A nanobody meets an RHS repeat domain: reading the interface one mutant at a time

An aspartate at the heart of this site draws several polar side chains of the binder towards it. It belongs to the target, an RHS repeat domain-containing protein from Enterobacteriaceae, and the binder is a nanobody, a single antibody domain that reaches out mainly with three variable loops, CDR1 to CDR3. Both chains are numbered sequentially from their first residue.

Target sequence: MRADGGAETFRYDGEGKIALHTGAMGQTTRYRHGAFDLLREVEDAGGQRILCHYDGAARLTQLTRSGNQQWRLHYDAAGQMAGEEDWSGRRTVYIRDEQGRLAEKHRPDGSVWRYAR
Starting nanobody: QVQLQESGGGLVQAGGSLRLSCAASGSISRIINMGWYRQAPGKQRELLASINSGGRANYADSVKDRFTISRDNAKNTVYLQINSLKPEDTAVYYCNSLVLLSRLFVGQYWGQGTQVTVSS

Folding the sequences together gives this model.
Amino acid sequence: MRADGGAETFRYDGEGKIALHTGAMGQTTRYRHGAFDLLREVEDAGGQRILCHYDGAARLTQLTRSGNQQWRLHYDAAGQMAGEEDWSGRRTVYIRDEQGRLAEKHRPDGSVWRYAR
Amino acid sequence: QVQLQESGGGLVQAGGSLRLSCAASGSISRIINMGWYRQAPGKQRELLASINSGGRANYADSVKDRFTISRDNAKNTVYLQINSLKPEDTAVYYCNSLVLLSRLFVGQYWGQGTQVTVSS
Repeated sequence: MRADGGAETFRYDGEGKIALHTGAMGQTTRYRHGAFDLLREVEDAGGQRILCHYDGAARLTQLTRSGNQQWRLHYDAAGQMAGEEDWSGRRTVYIRDEQGRLAEKHRPDGSVWRYAR
Repeated sequence: QVQLQESGGGLVQAGGSLRLSCAASGSISRIINMGWYRQAPGKQRELLASINSGGRANYADSVKDRFTISRDNAKNTVYLQINSLKPEDTAVYYCNSLVLLSRLFVGQYWGQGTQVTVSS
């Protein structure tokens, strides 16, 4: 029988925002929020941090982490997600139909996933 | 992964009301926030309301006296009650979620939108 508690938990602050996650082994992850209770920062037990960046319309546009790494999200003129660049700078492009539905996903390796509707 | 499906839009006369719904499915136990945005033709998309995992709502000043966001945890559905509708409320309304995809990775998901048209 393990005596380590074995269960993960979440703690919320007095405004209902997730503040802390404690894993089954006691490791903690902390969450910090900004305007509109939007998540701004995630910090693990070792101090590794992810920062969340938003544009003027409060849409997530970028995650940053240590080592000058970034994950970018791009939106088209209609406001829909048009692509993203992963931590290594590799691009995914999203192509949408006239109704705004995802029709194709162009992956970094050159493959194309097509969605039937 | 999270999928968001909006419903409840339509044509309504000025002064009327609608209740928009956004059903979330997939890895929904890790959703941090859900929110409602809108975008009228030729305008920038704007955040209207958000609701955090503990149920606290936040509103843009422009709508806080007419719009109410609420949540039904049993159905994993977020609602936007939109009252006293005006022609300027005509727009596509979008549901959005922020999700913890892993201990140190955050994703953002959008619904496809639902049209609200307010006639005079």

The structures and binding outcomes here are all computed from predicted interfaces; none has been measured.

The aspartate is target D37. In the starting model, binder N33 (CDR1) hydrogen-bonds to its backbone, while N52 and N58 (CDR2) hydrogen-bond to its side chain. Nearby, binder G54 pairs backbone to backbone with target G16. CDR3 is greasier: L98, L100, L104, F105 and V106 lie along target strands that include Y31, L39, I50 and C52. Each mutant below is made from the best design so far and compared with it.

What happens when two CDR2 asparagines change together, N52T and N58Y?
Result: The pair is predicted to be strongly deleterious, and the best design so far stays as it was. N52 had hydrogen-bonded to the E15 backbone and to D37, and N58 had also reached D37. Neither new side chain is placed with confidence. A likely reason is that both amide groups near D37 are gone, but the two mutations cannot be separated.

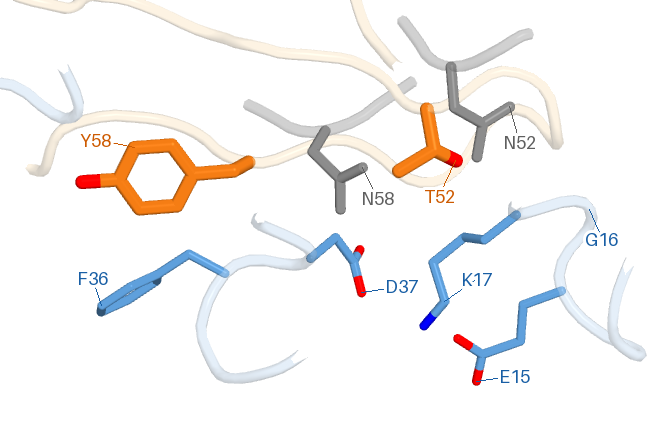
Close-up of N52T and N58Y, with target residues E15, G16, K17, F36 and D37. Dashes in these pictures mark polar contacts in a single prediction; the text counts only contacts that most of the models share.

What if G54N adds a side chain in CDR2 while V106W enlarges one in CDR3?
Result: This mutant is a poorer predicted binder and is set aside. G54 had paired with the backbone of G16, and V106 had sat against L39 and C52. The model is unsure where either replacement goes. Added bulk at two close contacts may be the problem, though the mutant doesn't show which one matters more.

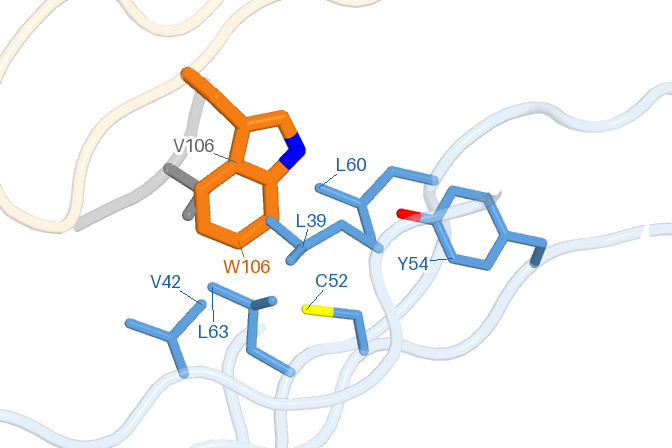
Close-up of V106W, with target residues L39, V42, C52, Y54, L60 and L63.

In CDR2, what does S53P do?
Result: It is predicted to be beneficial, and P53 is carried forward. S53 had only grazed Y12, G16 and I18; P53 rests firmly against Y12, and binder I32 now touches I18. The nonpolar proline ring probably suits the aromatic face of Y12 better than a small polar serine does.

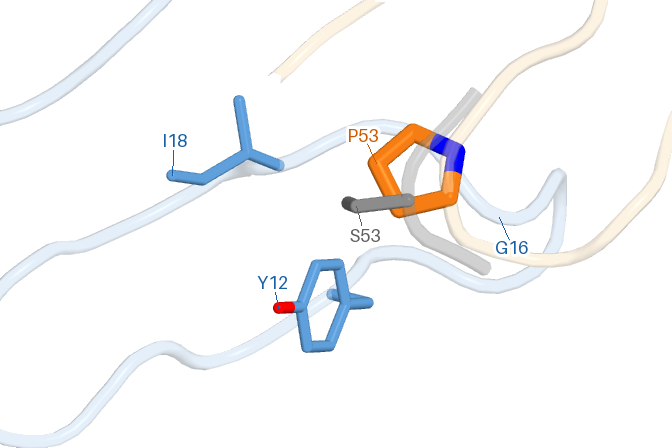
Close-up of S53P, with target residues Y12, G16 and I18.

How does CDR3 respond to R103K and L104I, two changes that keep charge and greasiness respectively?
Result: The complex is predicted to be strongly destabilized, so both mutations are dropped. K103 gives up contact with Q27, although its backbone now hydrogen-bonds to Y31. I104 keeps D44 and I50 but loses Q48. Isoleucine's branched shape may fit less well here, but the contacts only partly explain so large a drop.

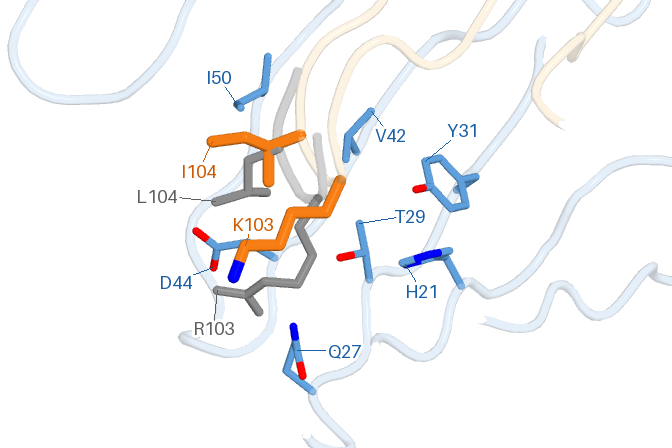
Close-up of L104I and R103K, with target residues H21, Q27, T29, Y31, V42, D44 and I50.

F105 in CDR3 meets two target tryptophans. What if it becomes one itself, F105W?
Result: F105W makes a poorer predicted binder and is not kept. W105 still touches L63, W71 and W87, just as F105 did, while neighboring L104 loses I50. The larger ring system may crowd the loop, since this mutation was made alone and its own contacts survive.

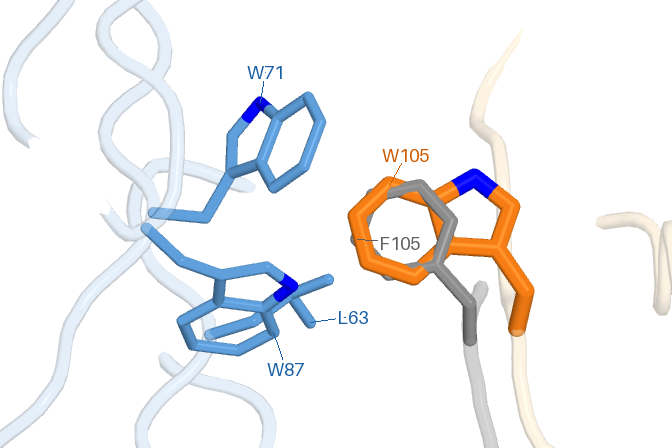
Close-up of F105W, with target residues L63, W71 and W87.

What do I32Y in CDR1 and F105S in CDR3 do together?
Result: A large loss of binding is predicted, and the best design so far is unchanged. Y32 keeps I18 and gains a hydrogen bond to target H33, but loses L39. S105 has no steady contact where F105 had met L63, W71 and W87. Small, polar serine probably leaves that greasy pocket unfilled, though I32Y may share the blame.

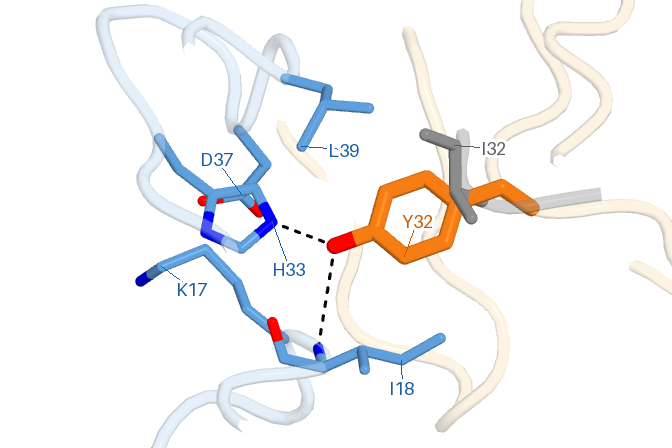
Close-up of I32Y, with target residues K17, I18, H33, D37 and L39.

Can methionine serve at two adjoining CDR3 positions, L104M and F105M?
Result: This mutant is a better predicted binder and becomes the best design so far. M104 keeps D44, Q48 and I50 and adds V42. M105 holds the same L63, W71 and W87 surface as F105. Methionine's long, flexible side chain may adapt well to these surfaces, but the gain belongs to the pair.

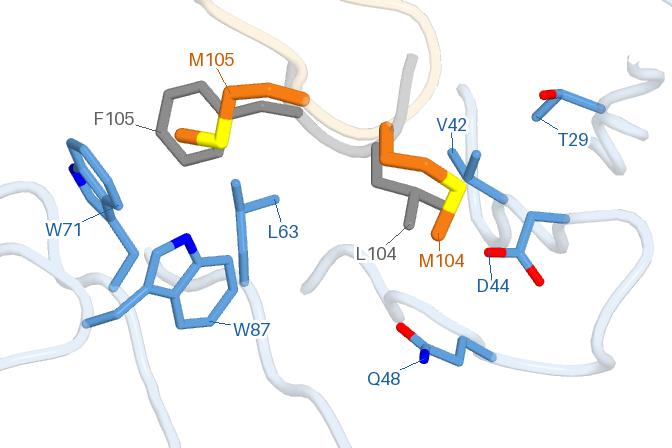
Close-up of L104M and F105M, with target residues T29, V42, D44, Q48, L63, W71 and W87.

What follows from P53F and Y59I, both in CDR2?
Result: The pair is predicted to be deleterious, so P53 and Y59 remain. P53 had touched Y12 and I18; F53 keeps only Y12. Position 59 lies at the fringe, near F36, before and after. Phenylalanine may be too large to sit between Y12 and I18, although Y59I is not ruled out as a cause.

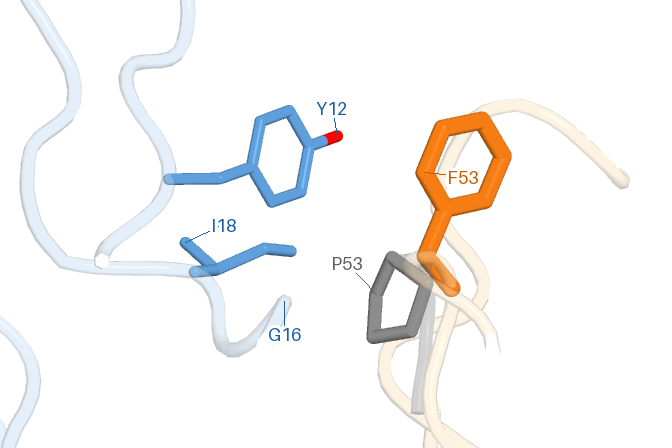
Close-up of P53F, with target residues Y12, G16 and I18.

What if N52K brings a positive charge towards D37 while G54N changes the neighboring turn?
Result: Even so, binding is predicted to weaken, and neither mutation is kept. K52 does form a salt bridge with D37, but the hydrogen bond from N52 to the E15 backbone disappears. N54 only brushes E15 and G16, without the old backbone pairing. One new charge pair probably doesn't repay the lost hydrogen bonds.

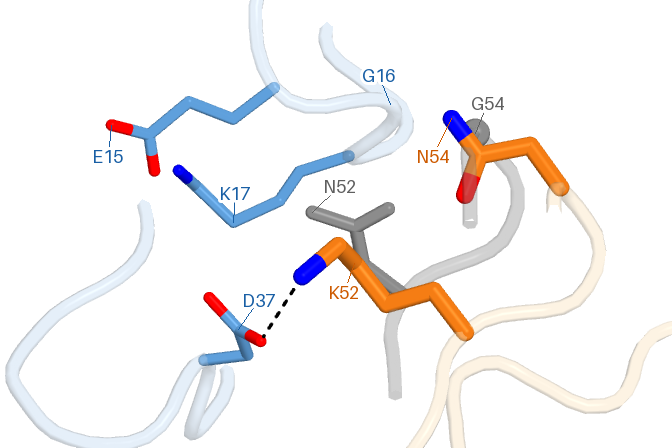
Close-up of N52K and G54N, with target residues E15, G16, K17 and D37.

What if two positions return to their starting residues, P53S and M104L?
Result: The mutant is a poorer predicted binder, so P53 and M104 stay. S53 falls back to a loose approach to Y12, G16 and I18. L104 touches only D44, where M104 had also reached V42, Q48 and I50. Both changes shrink nonpolar contact, which probably accounts for the loss, in shares that can't be told apart.

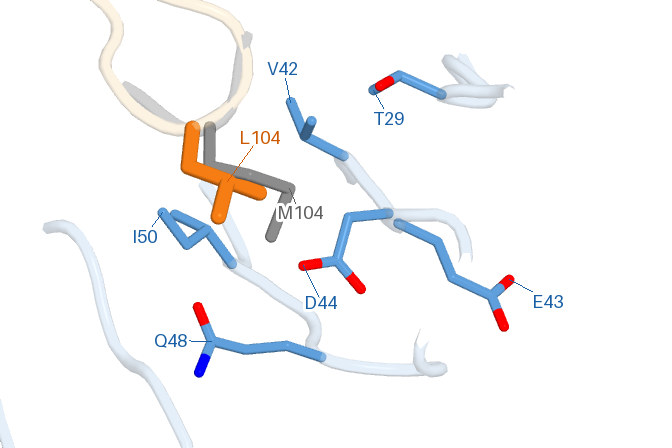
Close-up of M104L, with target residues T29, V42, E43, D44, Q48 and I50.

How do Y59E in CDR2 and L98Y in CDR3 fare?
Result: The predicted effect is strongly deleterious, and both are rejected. E59 has no steady contact. Y98 gains a hydrogen bond to Y54 and a firmer hold on L39, yet R103 loses its backbone hydrogen bond to Y31. Placing a polar hydroxyl among L38, L39 and L60 may cost more than it earns, but Y59E could also contribute.

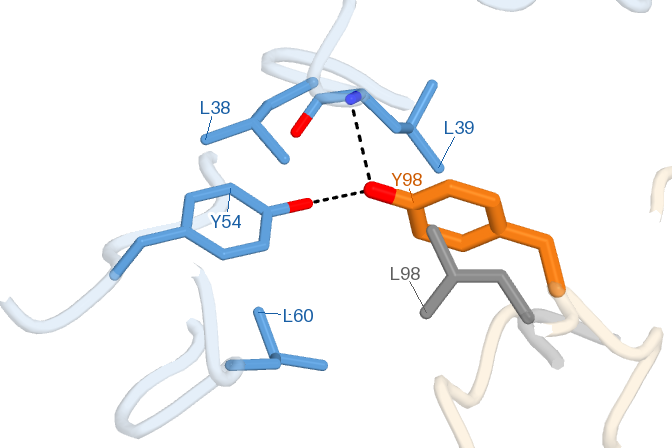
Close-up of L98Y, with target residues L38, L39, Y54 and L60.

What does N52E do, on its own, next to D37?
Result: It is predicted to destabilize the complex strongly, and N52 is retained. N52 had hydrogen-bonded to D37 and the E15 backbone and lain against G16 and K17; E52 has no reliable placement. Repulsion is the likely reason, because glutamate brings a negative charge close to two acidic residues, E15 and D37.

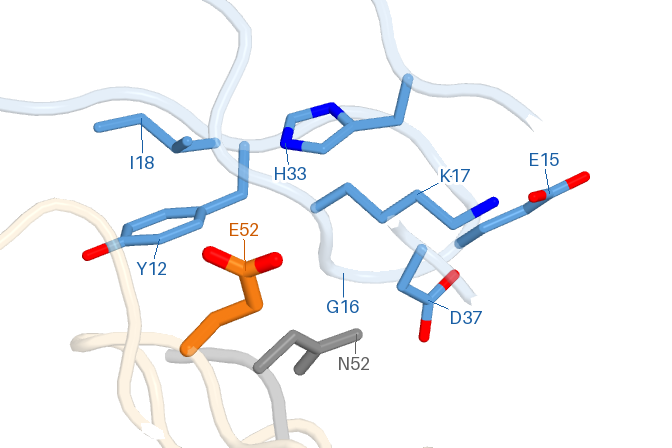
Close-up of N52E, with target residues Y12, E15, G16, K17, I18, H33 and D37.

In CDR3, what do L100Y and R103H do as a pair?
Result: Much weaker binding is predicted, so the best design so far keeps L100 and R103. Y100 holds Y31 and adds T29 but leaves F10. H103 makes no steady contact, losing both Q27 and the backbone hydrogen bond to Y31. The bulkier tyrosine may shift the loop, though the pair doesn't prove it.

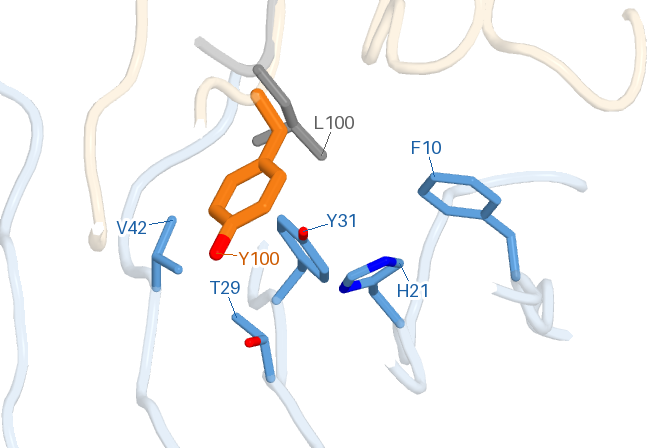
Close-up of L100Y, with target residues F10, H21, T29, Y31 and V42.

What if I31L in CDR1 is joined by R103M in CDR3?
Result: The mutant is predicted to be neutral, and the best design so far is left alone. M103 trades Q27 for F10, H21 and T29 and keeps the backbone hydrogen bond to Y31. Meanwhile I32 loses I18 and L39, and R56 gains a salt bridge with D37. Gains and losses may simply cancel.

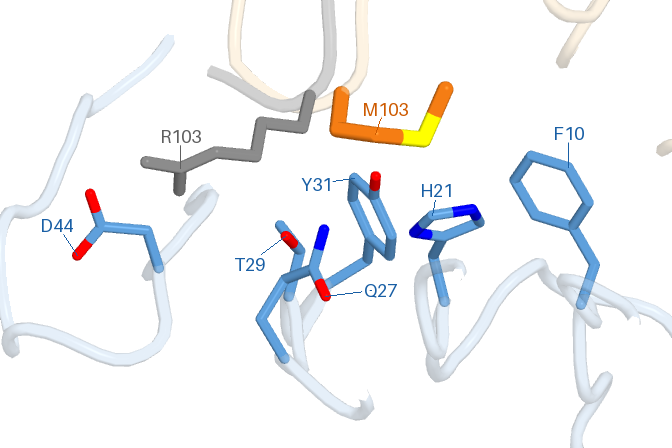
Close-up of R103M, with target residues F10, H21, Q27, T29, Y31 and D44.

What does G54N do by itself?
Result: Alone, G54N is predicted to be strongly deleterious, and G54 stays. N54 hydrogen-bonds to the E15 backbone and touches G16, but the backbone pairing with G16 is gone. Glycine, with no side chain, probably allows a closer approach than asparagine can.

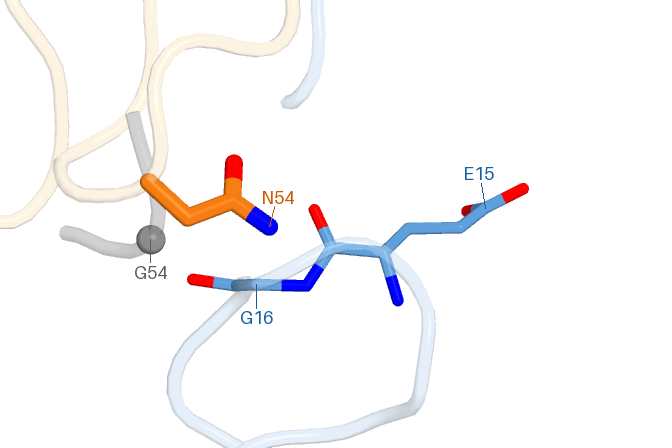
Close-up of G54N, with target residues E15 and G16.

What happens with R103S, a smaller side chain, beside M104W, a larger one?
Result: Binding is predicted to be poorer, and neither is carried forward. S103 touches H21 and keeps the backbone hydrogen bond to Y31. W104 turns to W71 and W87, keeping I50 but leaving V42, D44 and Q48. Tryptophan is probably too bulky for methionine's old place, with R103S as a possible second cause.

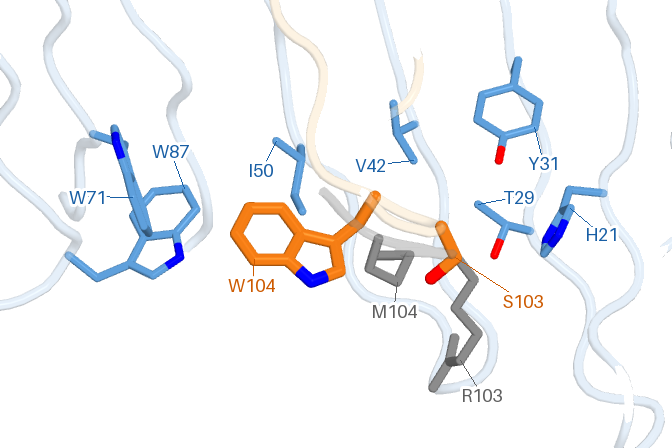
Close-up of M104W and R103S, with target residues H21, T29, Y31, V42, I50, W71 and W87.

What do I32L in CDR1 and R103H in CDR3 do together?
Result: The two are predicted to stabilize the complex, and this mutant is the new best. L32 keeps I18 but gives up L39. H103 touches H21, hydrogen-bonds to T29 and keeps its backbone hydrogen bond to Y31. Binder R30 also gains F10 and I18. The polar contact with T29 may help, but credit stays with the pair.

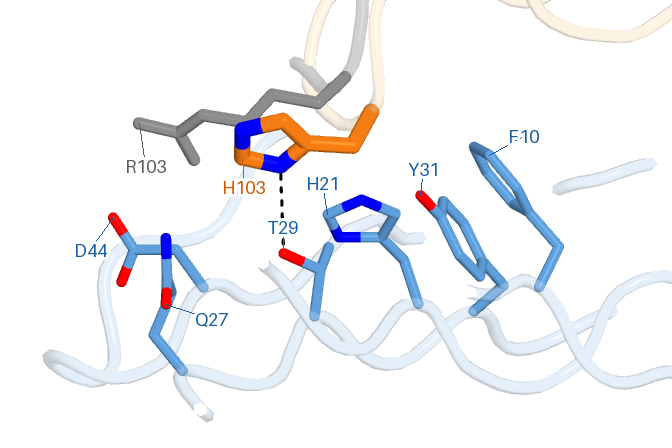
Close-up of R103H, with target residues F10, H21, Q27, T29, Y31 and D44.

The overall best design therefore carries I32L, S53P, R103H, L104M and F105M, and is predicted to bind much better than the start.

Final nanobody: QVQLQESGGGLVQAGGSLRLSCAASGSISRILNMGWYRQAPGKQRELLASINPGGRANYADSVKDRFTISRDNAKNTVYLQINSLKPEDTAVYYCNSLVLLSHMMVGQYWGQGTQVTVSS

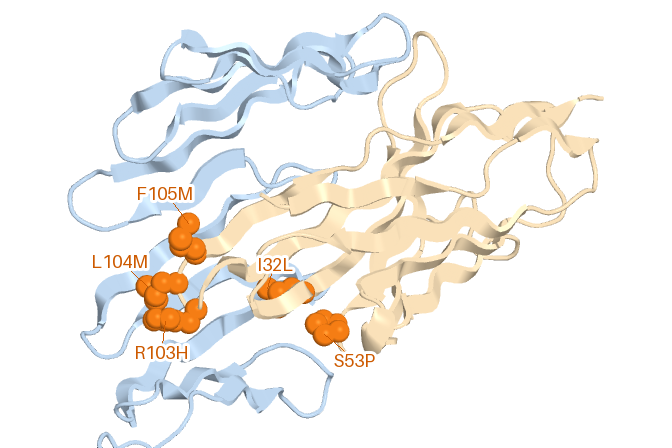
The whole final complex, target pale blue and binder pale orange, with the side chains that differ from the start as orange spheres.

What does this target want from a binder? Around E15, G16 and D37, the predictions favor N52, a neutral side chain that hydrogen-bonds to D37 and the E15 backbone. An acid there is heavily penalized on its own; threonine and lysine did poorly too, but only in pairs. They also favor G54, whose backbone pairs with G16: asparagine fails there alone and in both pairs. Beside Y12, compact, nonpolar P53 is favored over serine, while phenylalanine looked worse in a pair.

In CDR3, position 104 seems to want a flexible, nonpolar side chain facing V42, D44 and I50. Methionine is favored; isoleucine, leucine and tryptophan each appeared in poorer pairs. Position 105 needs greasy contact with L63, W71 and W87, but tryptophan is a poor choice even alone, and serine is doubtful. At 103, a backbone hydrogen bond to Y31 recurs, but doesn't ensure success. Histidine there appears in one much poorer mutant and one better one, so its value depends on its partners. Leucine at 32, facing I18, rests on a single pair.

Avoid, then, negative charge near E15 and D37, any side chain at 54, and extra bulk where a contact is already close. A new hydrogen bond or salt bridge is no guarantee of a gain if it displaces contacts that already work.